The target is an EthD family reductase from Actinomycetes.

Target sequence: MTAKLTMIYANPVDEEEFERRYKAHKELVSQVPDLLRAEYGKVFPKEDGTPRPRWRTADLYFADYDTAVAAFEHDNGMAVGRDAFDLATGGVEFLLSDIED

Starting minibinder: SAEEELAEVMKGVDIIIYFQARAFLKRLNSKEAKEFIAKLAKAARESGNGKPTFSDIERIFAEVMASN

Here is the predicted structure of the unmutated complex.
């Protein structure tokens, strides 16, 4: 059953620096073994003018749970995890989900 | 088992940090694994939030490898 790793970034301290570093982060994600695809979201601002509830999301798709785990135990996957924590000045959450039919 | 002990020490830690620790554990012999887990447990107890970081795990792995 297809699995995905979701990254959810809170609002960073410096938005422009985050966006600059995020370009390189996407390059690291592209090197993750057995990755089926990646989707990168930028969260819409709220219509009431208050801050975005979150800054960005990323969804990384794998064939199954074991494939996703192995990818993030691999050096290239660990580099993605490390870089995500470094760039996430407001915090980041990781969720590994089963994609149900 | 060592993997079960690691999982207990890493309870509540972000899944991606846990995967790093598990990947490192797999590279260690039995003696090194026990030392690694003990040092991680100590780091968790001494941290402000009870959780080791990527940097803690890398530092501890290097310490274990250096001590053979």
């Amino acid at each position: 059953m297809t699995a995905k790793l979701t990254m959810i970034y809170a609002n960073p301290v410096d938005e422009e620096e985050f966006e600059r570093r995020y370009k390189a982060h996407k390059e690291l994600v592209s090197q993750v073994p057995d990755l089926l695809r990646a989707e990168y979201g930028k969260v819409f601002p709220k219509e009431d003018g208050t801050p975005r509830p979150r800054w960005r999301t990323a969804d990384l798709y794998f064939a199954d749970y074991d494939t996703a785990v192995a990818a993030f135990e691999h050096d290239n996957g660990m580099a993605v995890g490390r870089d995500a924590f470094d760039l996430a000045t407001g915090g980041v959450e990781f969720l590994l989900s089963d994609i149900e039919d | 088992s060592a993997e079960e002990e690691l999982a207990e020490v890493m309870k509540g830690v972000d899944i991606i940090i846990y995967f790093q620790a598990r990947a490192f554990l797999k590279r260690l012999n039995s003696k090194e694994a026990k030392e690694f887990i003990a040092k991680l447990a100590k780091a968790a107890r001494e941290s402000g939030n009870g959780k080791p970081t990527f940097s803690d795990i890398e530092r501890i792995f290097a310490e274990v490898m250096a001590s053979n």

All the structures and changes in binding described here are computed, not measured.

The first mutant changes the binder through D14->E, and its predicted affinity holds about steady. This loop residue rests against the target's F85 in either form, and the binder's I16 picks up a contact with target G81. Glutamate adds a little reach with the same charge, which seems to matter little here. The starting design remains the reference, the best design so far and the one the next mutant is built on.

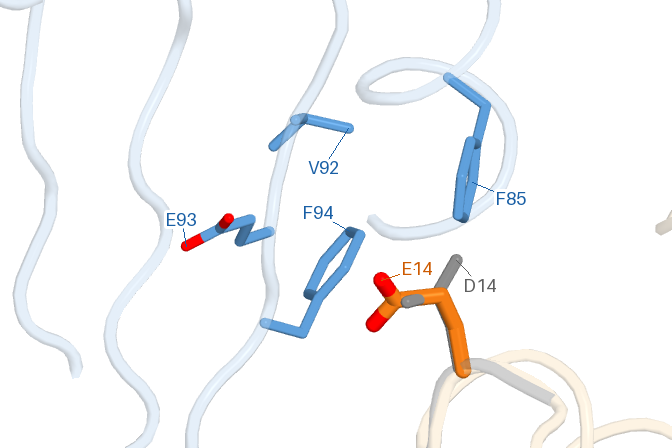
D14->E beside target F85, V92, E93 and F94, with the old side chain in gray, the new one in orange and target residues in blue. Each close-up shows one of several predicted models, with close polar atoms joined by dashes; the description keeps to bonds found in a majority of the models.

Binding with I16->N is predicted to worsen sharply. In the reference, I16 on the binder's second helix nestles among the target's F72, F85 and F94. With asparagine, the binder can't be placed reliably on the target. A polar amide is probably a poor partner for these aromatic rings, which offer little to replace its hydrogen bonds with water.

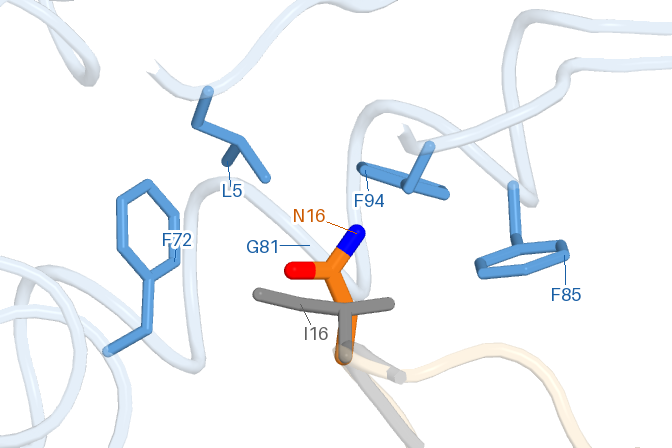
I16->N, overlaid on the reference's pose, with target L5, F72, G81, F85 and F94.

In silico, F19->N together with F24->I should lower affinity a great deal. Both sit on helix 2, where F19 lies against target V69 and L96, and F24 against target M78. The mutant has no dependable bound structure. Turning a hydrophobic ring into an amide is the more drastic change, but this pair can't tell us how the blame divides.

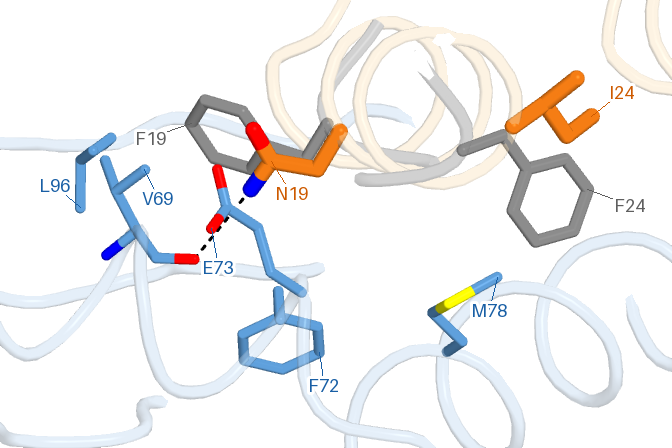
F19->N and F24->I, with target V69, F72, E73, M78 and L96.

Incorporating R22->Y and F54->V is expected to reduce affinity steeply. The binder's R22, on helix 2, forms a salt bridge with target E73, while F54, on helix 4, leans on target R82. Tyrosine lacks the charge and valine lacks the reach, so either could be why no convincing complex emerges.

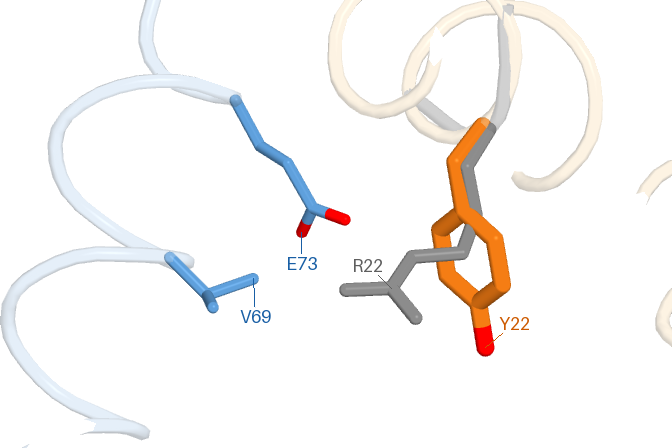
R22->Y, overlaid on the reference's pose, with target V69 and E73.

The binder next takes on D14->F and I15->F, and its modelled affinity stays much the same. F14 keeps target F85 and adds F94. Position 15, on helix 2, spreads from target L96 to L5, F94 and L95 as well, and binder E58 settles against target R82. However, binder I16 loses target F85 and binder F19 loses target L96. The bigger rings seem to redistribute the packing for no net gain, and neither is kept.

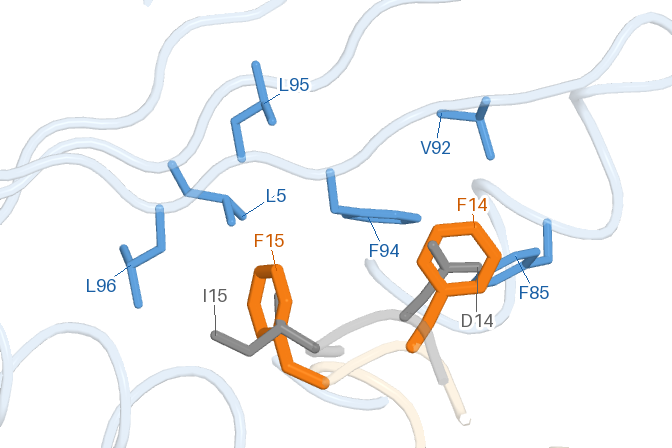
D14->F and I15->F among target L5, F85, V92, F94, L95 and L96.

Computed binding with F19->G worsens. Glycine removes the ring that covered target V69 and L96, and the binder's placement becomes uncertain. Since this replacement comes alone, it shows that position 19 matters, probably through hydrophobic packing, though glycine may also loosen the helix.

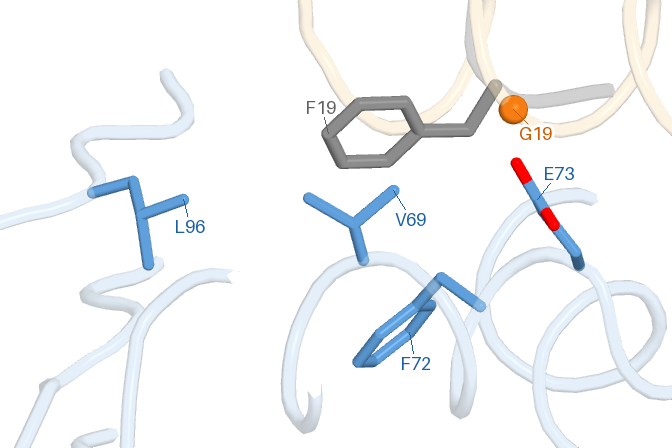
F19->G, with target V69, F72, E73 and L96.

In silico, I17->T with F24->L should raise affinity substantially. On helix 2, I17 pressed on target F85, whereas threonine only grazes it, and L24 keeps the old contact with target M78. Their neighbours shift too: binder D14 and I16 leave F85, D14 and I15 reach target F94, and I16 reaches target L5. The smaller side chains may let the helix settle toward the target's strands, although neither can be credited alone. This mutant becomes the reference.

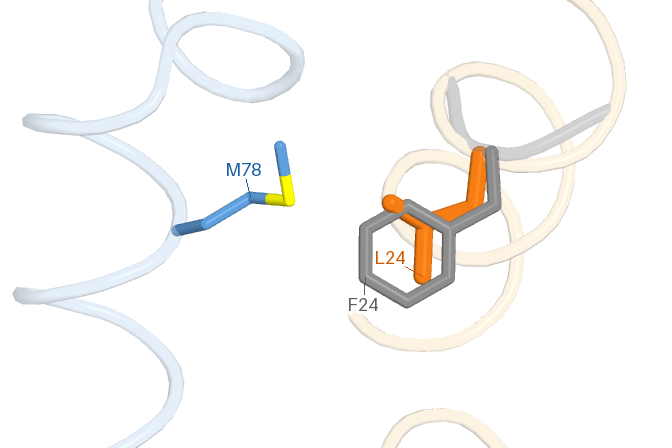
F24->L beside target M78.

Incorporating E58->L is predicted to reduce affinity. E58, on helix 4, both touches target R82 and forms a salt bridge with it, and leucine keeps only the touch. Elsewhere, binder Q20 gains hydrogen bonds to the backbone of target F72 and G77, while binder I15 loses target F94. The missing charge pair is the likeliest cost, and E58 stays.

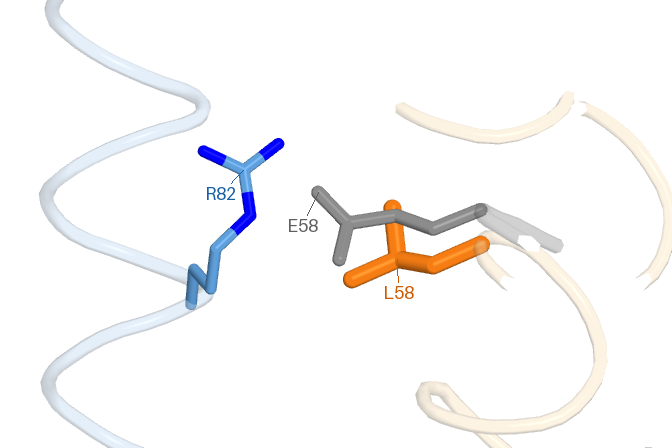
E58->L beside target R82.

With T17->F and K26->S, the binder's computed affinity falls a long way. T17 only brushed target F85, and K26, further along helix 2, paired with the charge of target E73. There is no trustworthy complex to inspect. A bulky ring may crowd F85, the lost salt bridge may hurt, or both.

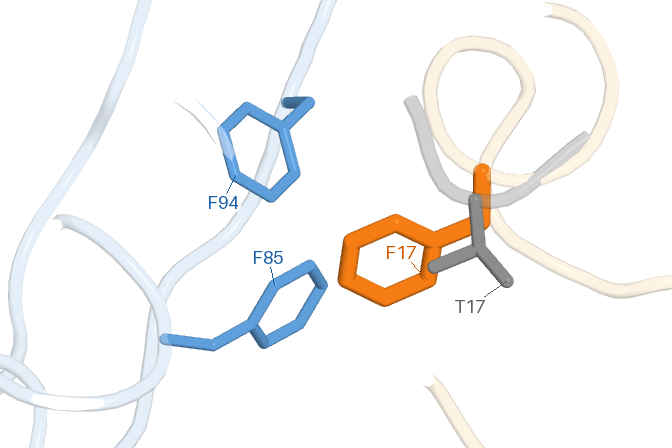
T17->F, overlaid on the reference's pose, with target F85 and F94.

Binding with A23->G is predicted to improve. This helix 2 alanine sat against target E73 and M78, and glycine hardly reaches either. In exchange, binder F19 meets target F72, binder F54 meets target M78, and binder R27 hydrogen bonds to the backbone of target E73. Glycine usually costs a helix some stability, but removing the methyl group apparently lets the surrounding residues fit more closely. G23 joins the reference.

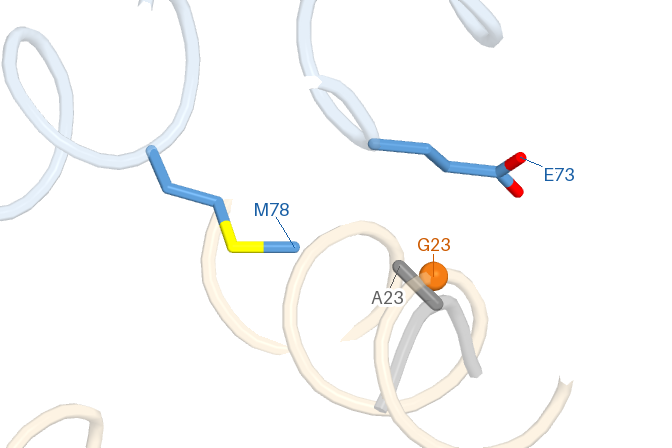
A23->G, with target E73 and M78.

In silico, I16->R plus F54->W should lower affinity severely. Binder I16 is now tucked against target L5, F72 and F94, and binder F54 spans target M78, G81, R82 and F85. The mutant finds no reliable way to sit on the target. Putting a charge into that hydrophobic cluster is a plausible cause, in line with the asparagine result, though the larger tryptophan may contribute.

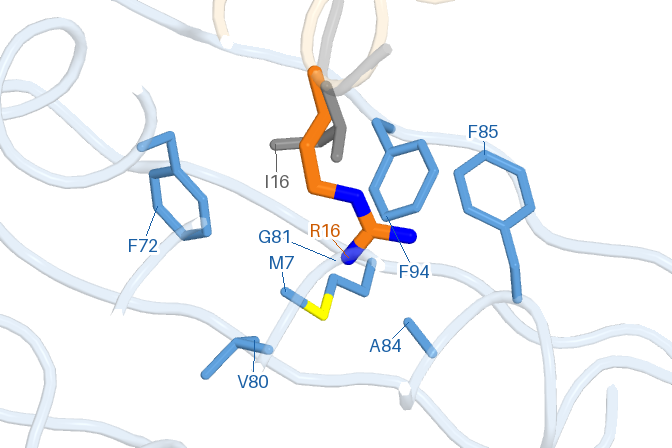
I16->R, overlaid on the reference's pose, with target M7, F72, V80, G81, A84, F85 and F94.

Incorporating T17->V and E58->D is expected to weaken binding. The shorter D58 keeps the salt bridge to target R82 but no longer lies along its side chain. V17 renews the contact with target F85, as do binder D14 and I16, and I16 gains target G81 while losing L5. This partly undoes the earlier shift toward the strands, so either replacement could be responsible.

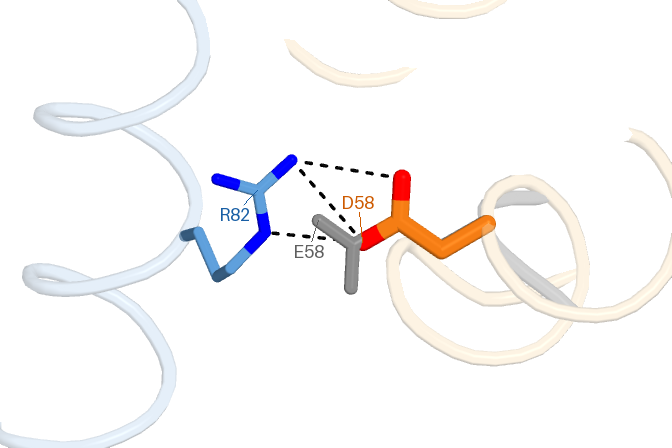
E58->D beside target R82.

The binder is then trimmed by Q20->A, and its predicted affinity rises. Alanine, on helix 2, contacts target M78 just as glutamine did, and binder D14 regains target F85. The contacts change too little to explain much, but a small nonpolar group may suit the methionine better than a long polar one. A20 is carried into the reference.

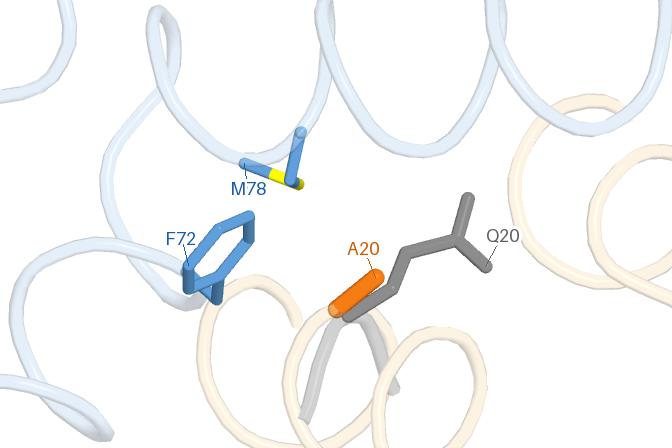
Q20->A, with target F72 and M78.

Modelled binding with M65->K holds roughly level. Neither side chain at this helix 4 position makes lasting contact with the target, which probably explains why the new charge goes unnoticed. The reference keeps M65.

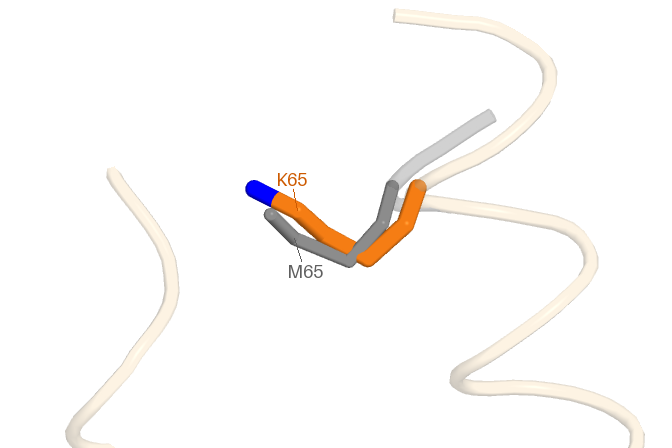
M65->K, with no target residue near enough to draw.

In silico, K26->N with F54->W should lower affinity. Asparagine gives up the salt bridge to target E73 and scarcely touches it. Tryptophan covers the same target residues as phenylalanine (M78, G81, R82 and F85), while binder D14 slips off F85. The lost charge pair is the more visible change, but a cost from the larger ring can't be excluded.

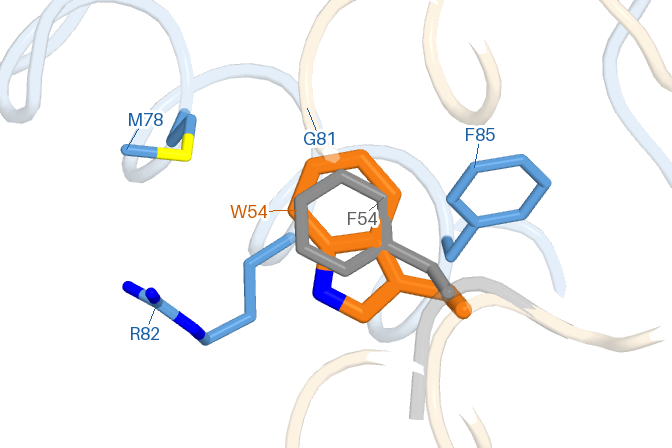
F54->W against target M78, G81, R82 and F85.

Incorporating G23->R is predicted to reduce affinity. Arginine lies against target E73, which glycine hardly reached, but forms no salt bridge with it. Meanwhile, binder F19 loses target F72 and binder I15 loses target L95. As with alanine, a side chain here seems to hold the helix away from its closest fit, even with an opposite charge nearby.

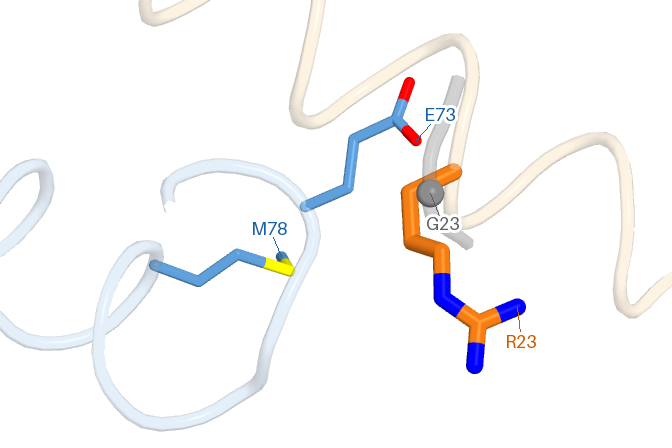
G23->R, with target E73 and M78.

When the binder carries I15->P and F19->L, its computed affinity is about unchanged. Proline keeps target F94 but lets go of L95 and L96. Leucine keeps target V69 and F72 and trades L96 for E73, and binder D14 loses target F85. The contacts don't explain why these losses cost so little, though both positions do remain nonpolar. The reference stays as it is.

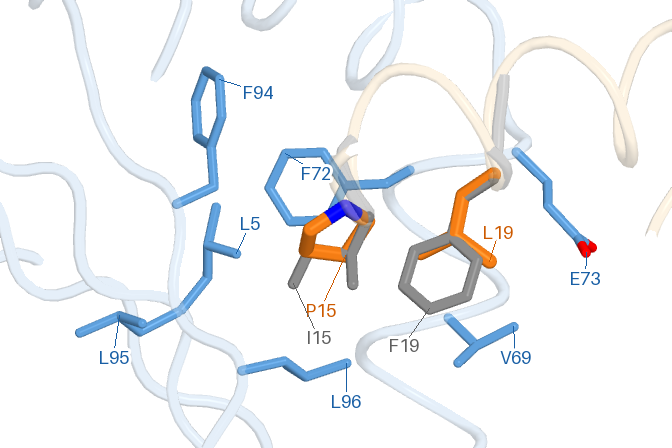
I15->P and F19->L, with target L5, V69, F72, E73, F94, L95 and L96.

The best design overall combines I17->T, Q20->A, A23->G and F24->L. It is predicted to bind far better than the starting design, and its interface is modelled with confidence.

Final sequence: SAEEELAEVMKGVDIITYFAARGLLKRLNSKEAKEFIAKLAKAARESGNGKPTFSDIERIFAEVMASN

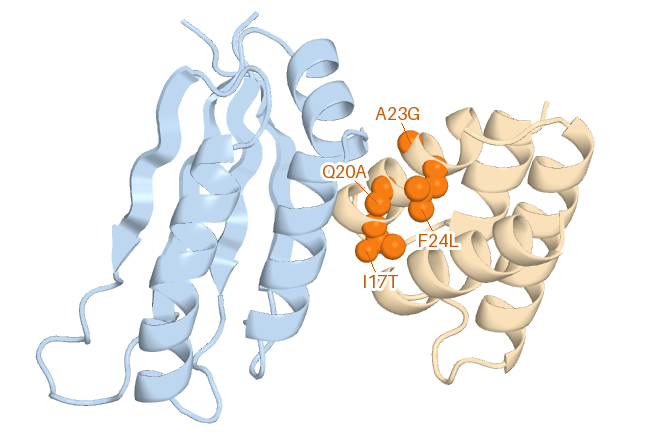
The final complex, with the target in pale blue, the binder in pale orange and the side chains that differ from the start as orange spheres.

For this target, the predictions favor a binder helix with a hydrophobic face. Binder I16 sits against target L5, F72 and F94, and binder F19 against target V69, F72 and L96, with I15 alongside on the target strand from F94 to L96. Avoid polar or charged residues at 16, and glycine or probably asparagine at 19. Positions 14 and 15 are more forgiving, and leucine at 19 is tolerated, at least alongside proline at 15.

Around those anchors, the predictions favor modest side chains on the binder: alanine at 20 and leucine at 24 facing target M78, glycine at 23, and threonine at 17 near target F85. The evidence for T17 and L24 comes as a pair. No mutant that adds bulk improves predicted binding. On helix 4, phenylalanine at 54 covers the target helix from M78 to F85 and is the safest choice, though its alternatives appear only in double mutants.

The predictions also favor keeping the charge pairs: binder R22 and K26 with target E73, binder R27 with target D75, and binder E58 with target R82. R27 is never varied and only E58 is replaced on its own, but every mutant that removes one of these charges is predicted to bind less well.